The starting design is a 66-residue minibinder that lays two helices and an acidic loop against the transcription termination/antitermination protein NusG from Alphaproteobacteria. All structures and binding effects described here come from computation, not from laboratory measurement.

Target sequence: MSDMTSATDPAWSLVQLKPNGLNTALRNLGRQGFEVFVPRHSVTRRVGGRFRDRLEPLFPGYIFVEVGRAASPWRKINSTLGVARLVQFGSGGPAIVASALVEGLMARCNGDGVLEPISEIAPGDMVRISRGPFADFVAKVETIDKDRRVWMLLDLMGRQTRIAVSARDVSAA

Starting binder: MKLTEEDKRVLRKLKSELQQFSEMPGGWKPVEEFDEDDADLSDEDLEEIFEEAIEDAFKIIDELLQ

Structure prediction before any mutation:
């Protein structure tokens, strides 16, 4: 019904990297004008009998590349240094995927693409605003609506003002 | 997170890709690391890190698909 097969909407594709190809792919895709999203997370690994804190890609060997906005055709992704291939659906040709998934992952990441710790923001939590005109204010979360906006009350000049900010612009206080 | 059916299809594809990748002989070698901090790790250490990273990815994908 709602077939949005929209070549004009921004879309993201899933791309497989060559071995050790992340930095090479980021450089070369960037030079070609492609926007790239690499979600990462902080983990603690036990290695050699010791615990090490690491910042690792969320999906090892895979990244997201925005298609449809770049000056370069998406076919150039497959020939980019560091890239093994564009991942496809089915047996036809490359598939361009509308990427509400990527948008959702970005909303859970900070500005550097790092997934926030497991501490979920919930009503009743204290949070700090990280961006915008209310940066550095700390307030209690009232609600989180279906668009993942975080509603809170701020005390501005002796008056309580209800504001909404994106979840990506708050962190646990 | 509210996922469309198209999003779920992408996640299932990604899980399938990671699963095939993890089953390849020598598949651990292409693990994407932040190179300089990993310079002193043995091949066994890197393999272990890769296996855990794949398991973490599966957990995340499965939770998103619920």
């Amino acid at each position: 019904m709602s077939d949005m097969t929209s070549a004009t909407d921004p879309a993201w594709s899933l791309v497989q990297l060559k071995p050790n190809g992340l930095n090479t792919a980021l450089r070369n895709l960037g030079r070609q004008g492609f926007e790239v999203f690499v979600p990462r997370h902080s983990v603690t690994r036990r290695v050699g009998g010791r615990f090490r804190d690491r910042l690792e890609p969320l999906f090892p060997g895979y990244i997201f590349v925005e298609v449809g906005r770049a000056a370069s055709p998406w076919r150039k992704i497959n020939s980019t240094l560091g890239v093994a291939r564009l991942v496809q659906f089915g047996s036809g040709g490359p598939a361009i995927v509308a990427s509400a998934l990527v948008e959702g992952l970005m909303a859970r990441c900070n500005g550097d693409g790092v997934l926030e710790p497991i501490s979920e923001i919930a009503p009743g939590d204290m949070v700090r605003i990280s961006r915008g005109p209310f940066a550095d204010f700390v307030a209690k979360v009232e609600t989180i609506d279906k668009d993942r906006r975080v509603w809170m009350l701020l005390d501005l000049m002796g008056r309580q003002t209800r504001i909404a900010v994106s979840a990506r612009d708050v962190s646990a206080a | 997170m509210k996922l469309t059916e198209e999003d779920k299809r992408v996640l299932r594809k990604l899980k399938s890709e990671l699963q095939q990748f993890s089953e390849m002989p020598g598949g651990w070698k292409p693990v994407e690391e932040f190179d300089e901090d990993d310079a002193d790790l043995s091949d066994e250490d890197l393999e272990e890190i890769f296996e855990e990273a794949i398991e973490d990815a599966f957990k995340i994908i499965d939770e998103l698909l619920q």

The binder's first helix sets Val10, Leu11 and Leu14 on a nonpolar target surface that includes Phe59, Tyr62, Phe89 and Leu101. Its third helix rests Ile60 and Ile61 on target Leu58 and Phe59. Acidic residues in that helix and the preceding loop pair with target Arg45, Arg52 and Arg54. This design is the first lead.

## Variant 1: positions 7, 10 and 56

The binder with p.Asp7Glu/p.Val10Leu/p.Asp56Glu is predicted to be a far weaker hit than the current lead. In the lead, binder Asp7 hydrogen-bonds to the backbone of target Leu101, Val10 nestles against target Phe89, Val97 and Leu101, and Asp56 pairs with target Arg45. Each edit adds just one carbon, which may upset a close fit, but the variant has no reliable pose to show where.

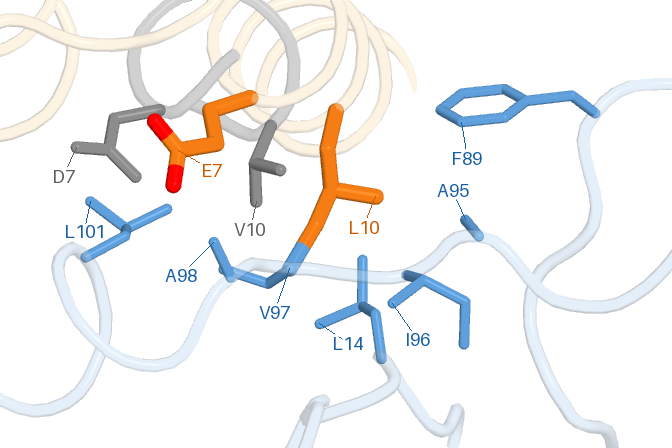
The p.Asp7Glu/p.Val10Leu edits near target Phe89, Val97 and Leu101, with old side chains gray, new ones orange and target residues blue. Only one of the repeated predictions is pictured each time, with dashes for its possible hydrogen bonds; a bond that most other predictions lack is treated as absent in the text.

## Variant 2: position 11

Consider p.Leu11Gly, which is predicted to worsen binding sharply. Binder Leu11 covers target Leu101, and without it no dependable placement emerges. Glycine removes the nonpolar side chain and also favors helices poorly, so both packing and the first helix may suffer.

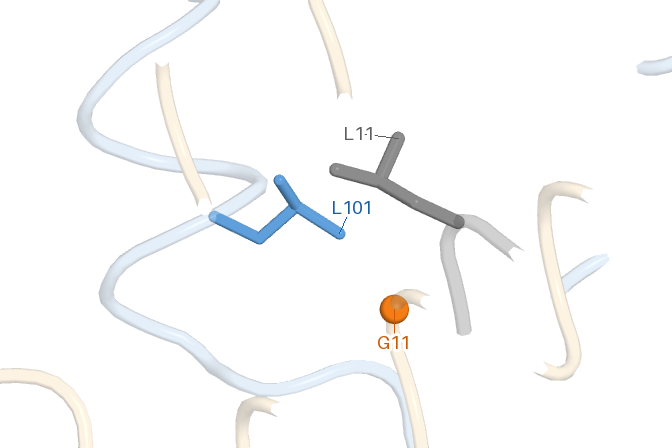
The p.Leu11Gly edit beside target Leu101.

## Variant 3: positions 13, 14 and 38

Were the binder to take on p.Lys13Leu/p.Leu14Glu/p.Asp38Glu, the predicted result would be a large loss of binding. In the lead, binder Lys13 lies on target Val87 and Phe89, Leu14 sits among target Leu14, Phe59 and Tyr62, and Asp38 pairs with target Arg54. The variant's pose is uncertain. Burying a carboxylate at position 14 is a plausible cause, though that edit is not isolated.

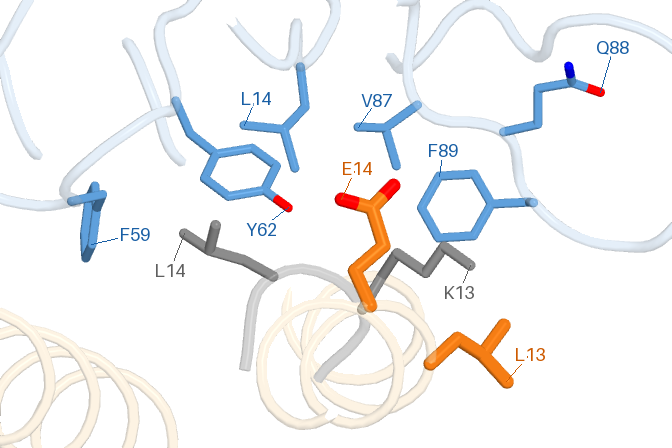
The p.Lys13Leu/p.Leu14Glu edits laid onto the lead's pose, near target Leu14, Phe59, Tyr62, Val87 and Phe89.

## Variant 4: position 61

The binder with p.Ile61Met is a weaker predicted hit than the current lead. Both side chains meet target Phe59, so the contacts do not explain the loss. The stiffer, branched isoleucine may simply fit better than a flexible methionine.

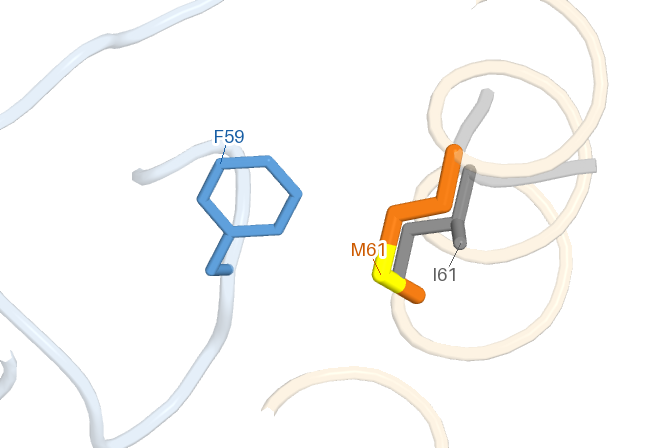
The p.Ile61Met edit beside target Phe59.

## Variant 5: position 31

Consider p.Val31Leu, which is expected to leave binding about the same. In the binder's second helix, Val31 only grazes target Asn20, whereas leucine reaches target Pro57 and Pro60. Binder Glu33 also gains hydrogen bonds to the backbone of target Gly21 and Leu22. These additions bring no clear benefit, and the edit is not kept.

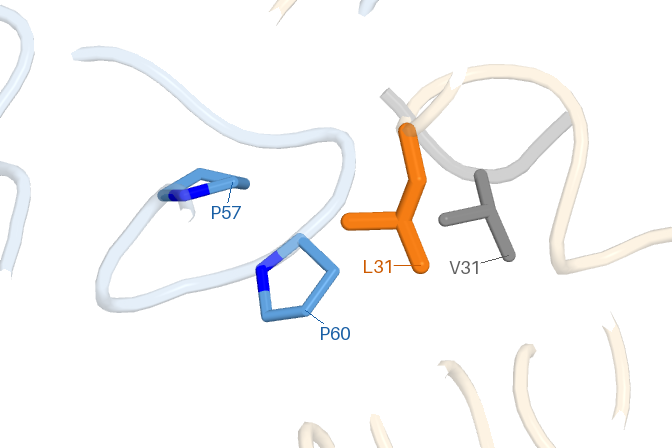
The p.Val31Leu edit with target Pro57 and Pro60.

## Variant 6: position 52

With p.Glu52Gln, the predicted result would be essentially no change in binding. Binder Glu52 forms a salt bridge with target Arg45. Neutral glutamine instead leans on that arginine and hydrogen-bonds to the backbone of target Arg46, perhaps offsetting the lost charge. Binder Leu41 also leaves target Val47. The lead is unchanged.

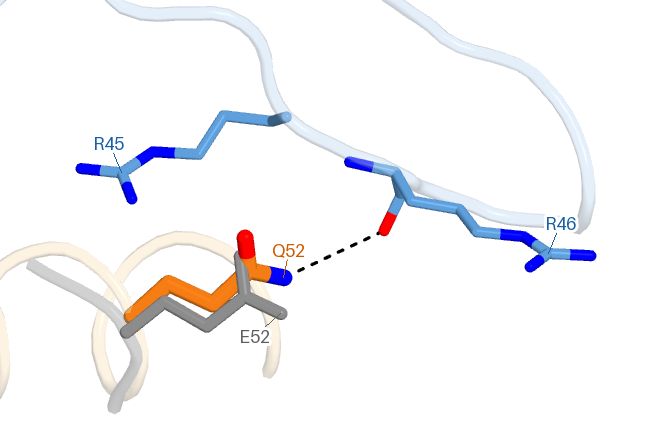
The p.Glu52Gln edit with target Arg45 and Arg46.

## Variant 7: positions 16, 33 and 60

The binder with p.Ser16Ala/p.Glu33Asp/p.Ile60Phe is predicted to be a stronger hit than the current lead. Binder position 16 stays clear of the target, and Asp33 makes only glancing contact. Where binder Ile60 meets just target Leu58, phenylalanine also reaches target Phe59, Leu105, Arg108 and Leu115. A broad ring filling this mostly nonpolar patch is the likeliest explanation, but the edits are not tested apart. All three carry forward in the new lead.

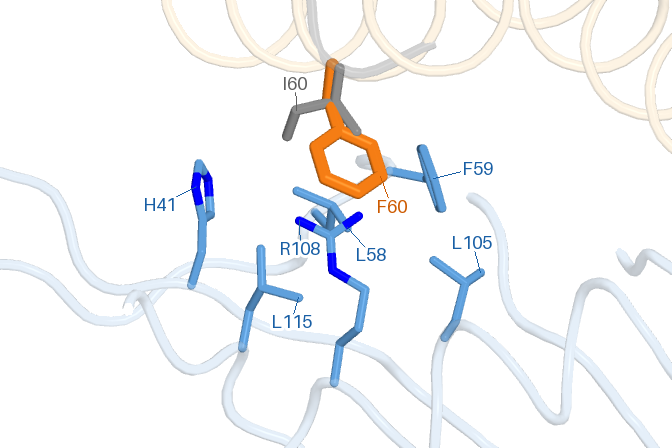
The p.Ile60Phe edit among target Leu58, Phe59, Leu105, Arg108 and Leu115.

## Variant 8: position 45

Consider p.Asp45Glu, which has little effect on predicted binding. Binder Asp45 rests on target Val47, while glutamate only skims Val47 and Gly48. The binder's loop loses links to target Arg50 and Arg52, but its Asp33 gains contact with target Asn20 and Leu22. The changes may cancel, and the edit is dropped.

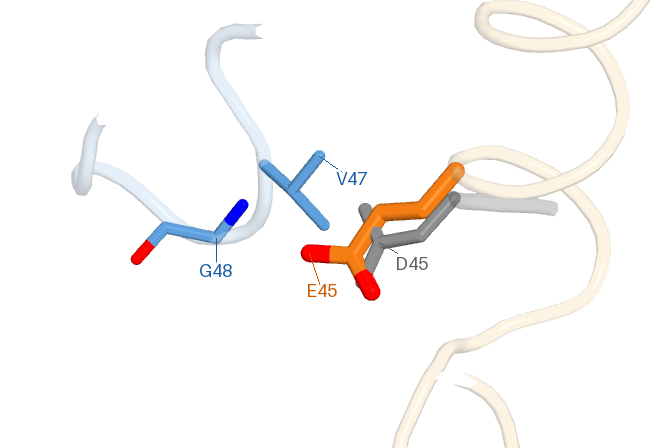
The p.Asp45Glu edit near target Val47 and Gly48.

## Variant 9: positions 14, 29 and 60

Were the binder to acquire p.Leu14Tyr/p.Lys29Arg/p.Phe60Asp, a large loss of binding would be expected. Binder Lys29 is peripheral, near target Asn20, but Leu14 and Phe60 both meet target Phe59 and its nonpolar neighbors. Tyrosine may crowd the first site, and aspartate brings charge to the second. With no trustworthy pose, these possibilities cannot be separated.

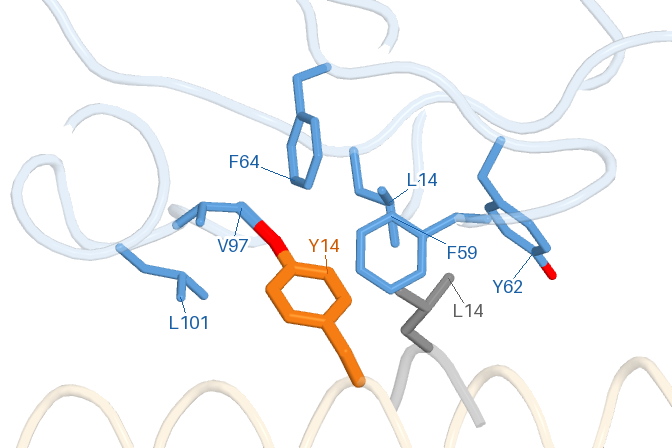
The p.Leu14Tyr edit near target Leu14, Phe59 and Tyr62.

## Variant 10: positions 17, 53 and 60

The binder with p.Glu17Gln/p.Ala53Asn/p.Phe60Met is a much weaker predicted hit than the current lead. In the lead, binder Glu17 hydrogen-bonds to target Tyr62 and pairs with target Arg85, while Ala53 lies close to target Pro60. The edits remove a charge, enlarge a small residue and give up the ring at position 60. Any could contribute, and the variant finds no convincing placement.

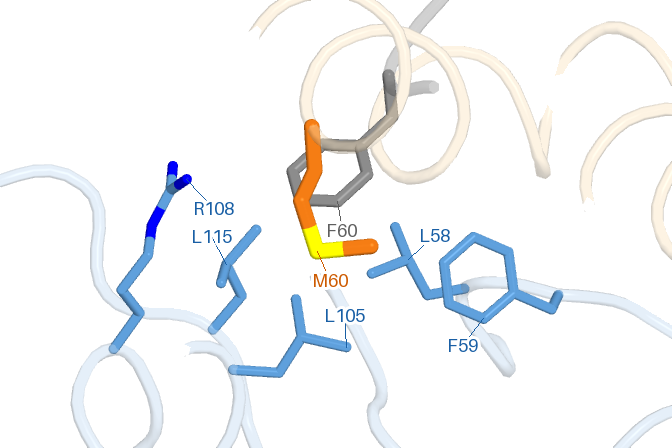
The p.Phe60Met edit laid onto the lead's pose, near target Leu58, Phe59, Leu105 and Leu115.

## Variant 11: positions 52 and 56

Consider p.Glu52Lys/p.Asp56Glu, which is predicted to worsen binding. Both original binder residues form salt bridges with target Arg45. Lys52 makes no lasting contact, and binder Glu56 retains only its packing against target His41. Binder Ile49 also leaves target Arg54. Since glutamine is tolerated at position 52, the trouble may be the reversed charge or the loss of both bridges together.

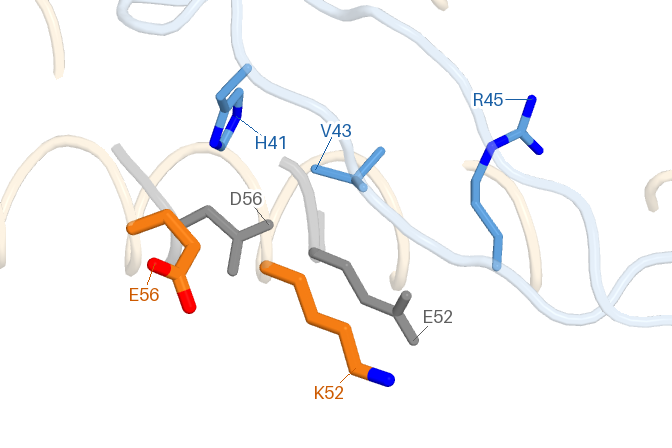
The p.Glu52Lys/p.Asp56Glu edits near target His41, Val43 and Arg45.

## Variant 12: positions 40 and 57

If the binder took on p.Asp40Ser/p.Ala57Asn, the predicted result would be a steep loss of binding. Binder Asp40 pairs with target Arg50 and Arg52, and Ala57 lightly touches target Leu58, Phe59 and Pro60. Serine gives up the charge, while asparagine may be too large and polar for that nonpolar stretch. The pose is too uncertain to tell which matters more.

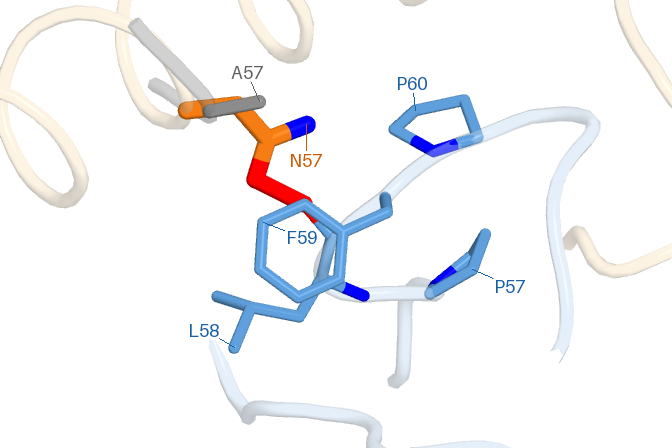
The p.Ala57Asn edit beside target Leu58, Phe59 and Pro60.

## Variant 13: positions 7 and 53

The binder with p.Asp7His/p.Ala53Lys is expected to be a weaker hit than the current lead. Binder His7 still meets target Leu101, but Lys53 puts a positive charge near target Arg54. Binder Asp40 loses its salt bridges and Asp45 leaves target Val47, although Asp56 gains target Arg131. Repulsion from the lysine is a reasonable but unproven explanation.

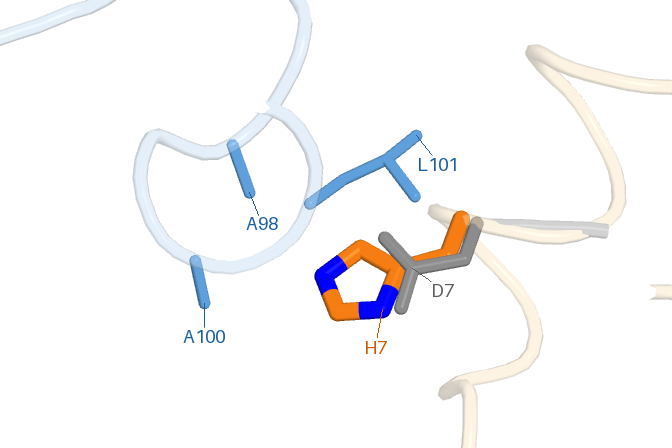
The p.Asp7His edit near target Ala98, Ala100 and Leu101.

## Variant 14: position 38

Consider p.Asp38Pro, which lowers predicted binding. Binder Asp38 forms a salt bridge with target Arg54, whereas proline makes no sustained contact. Binder Asp37, Asp40 and Asp45 also lose contacts. The missing charge probably matters, and proline's constrained backbone may reshape the loop as well.

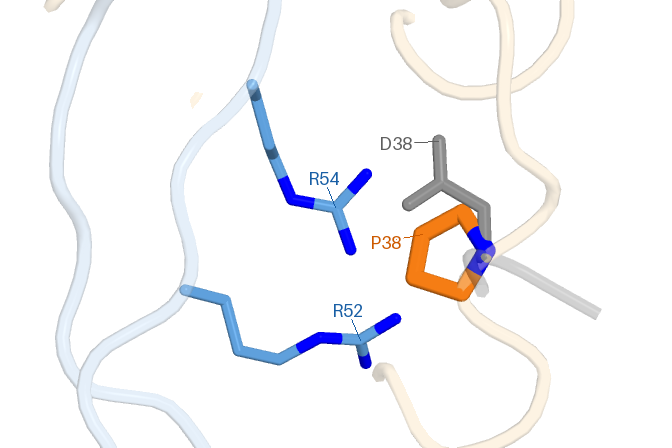
The p.Asp38Pro edit near target Arg52 and Arg54.

## Variant 15: position 30

Were the binder to take on p.Pro30Gln, the predicted result would be an improvement in binding. Neither residue does more than brush the target. However, binder Glu32 and Phe34 gain hydrogen bonds to target Asn20, largely through their backbones. Removing proline from the second helix may let this segment settle better, outweighing lost contacts with target Arg50, Pro60 and Val87. This variant becomes the lead.

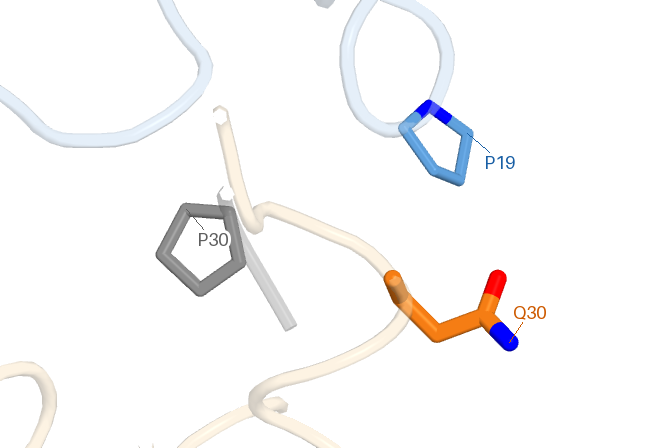
The p.Pro30Gln edit near target Pro19, with the old binder laid onto the new pose.

## Variant 16: positions 17, 30 and 33

The binder with p.Glu17Tyr/p.Gln30Met/p.Asp33Met is predicted to be comparable to the current lead. Binder Tyr17 replaces the salt bridge to target Arg85 with a hydrogen bond and lies against target Tyr62 and Val87. Binder Met30 meets target Pro19, and position 33 moves from target Asn20 and Leu22 to Glu56 and Pro57. The hydrogen bonds to target Asn20 disappear, so added packing may merely compensate. None of these edits is kept.

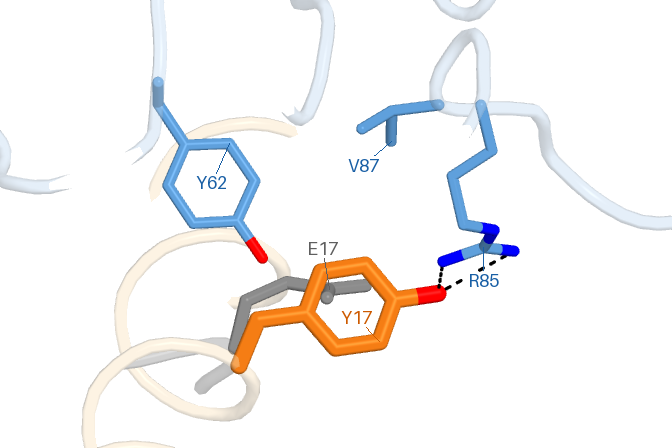
The p.Glu17Tyr edit with target Tyr62, Arg85 and Val87.

## Variant 17: positions 29 and 31

Consider p.Lys29Arg/p.Val31Leu, which is predicted to improve binding. Binder position 29 still grazes target Pro19, and position 31 still rests on target Gly61. Binder Asp33 gains a hydrogen bond to the backbone of target Gly21, while Phe21 leaves target Tyr62. These modest shifts do not clearly explain the gain. Leucine alone made little predicted difference in variant 5, so the arginine or the intervening edits may matter. Both edits join the lead.

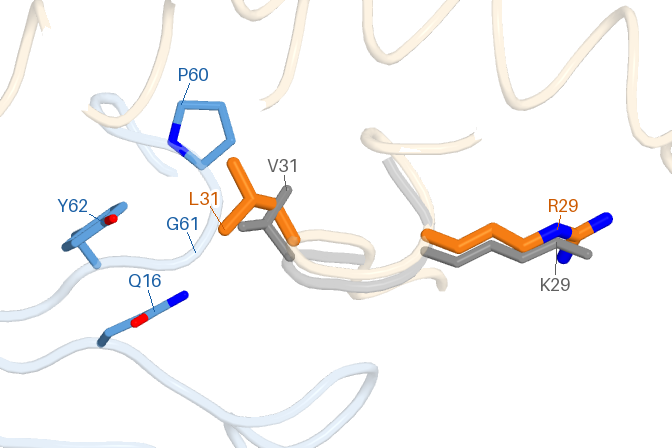
The p.Lys29Arg/p.Val31Leu edits near target Gln16, Pro60, Gly61 and Tyr62.

## Variant 18: positions 41, 49 and 64

With p.Leu41Ile/p.Ile49Lys/p.Leu64Phe, the predicted result would be a large loss of binding. Binder Leu41 and Ile49 both cover target Val47. Ile41 loses contact, and Lys49 shifts toward target Arg45, bringing positive charge to an already basic region. Binder Phe64 gains target Leu105, but Glu32 loses its backbone bond to target Asn20. Uncovering Val47 and adding charge may both contribute, and the lead stands.

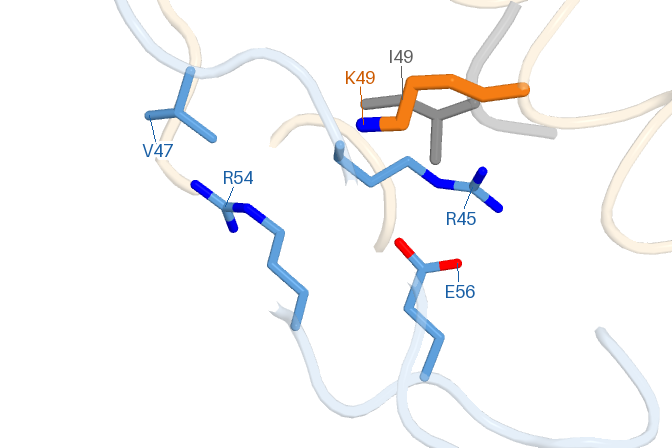
The p.Ile49Lys edit near target Arg45, Val47 and Arg54.

## What the predictions favor

The best design is variant 17, which carries p.Ser16Ala/p.Lys29Arg/p.Pro30Gln/p.Val31Leu/p.Glu33Asp/p.Ile60Phe relative to the start. Its interface is modelled with confidence, and it is predicted to bind far better than the starting design.

Final binder: MKLTEEDKRVLRKLKAELQQFSEMPGGWRQLEDFDEDDADLSDEDLEEIFEEAIEDAFKFIDELLQ

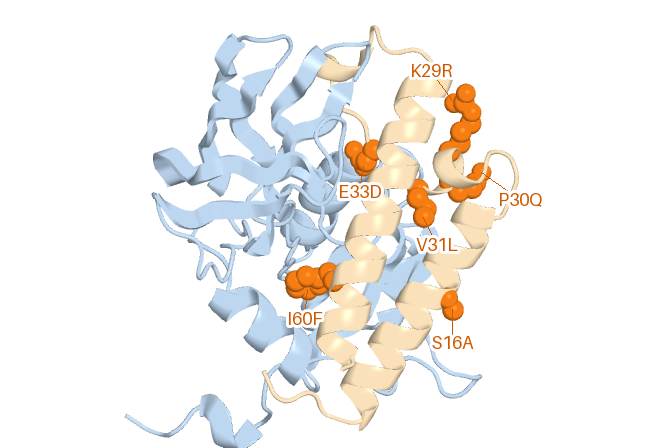
The final complex, with the target pale blue, the binder pale orange and side chains that differ from the start as orange spheres.

The predictions favor well-fitted nonpolar side chains over target Leu58, Phe59, Tyr62, Phe89, Leu101 and Leu105. On the binder, these are Val10, Leu11, Leu14, Phe60 and Ile61, with Leu41 and Ile49 covering target Val47. Only positions 11 and 61 are tested singly, so the other preferences are less certain.

Around this core, the models favor binder Asp38 facing target Arg54 and an acid, at position 56 at least, facing target Arg45. Binder position 52 accepts glutamate or glutamine. Position 17 suits a partner for target Tyr62 and Arg85, whether glutamate or possibly tyrosine. Glutamine in place of proline at binder position 30 is favored, apparently helping residues 32 to 34 hydrogen-bond to target Asn20 through Leu22.

The predictions argue against glycine at binder position 11, methionine at 61 and proline at 38. More tentatively, they disfavor charge in the nonpolar core, larger polar residues in place of binder Ala53 and Ala57, and lysines facing the target's arginines.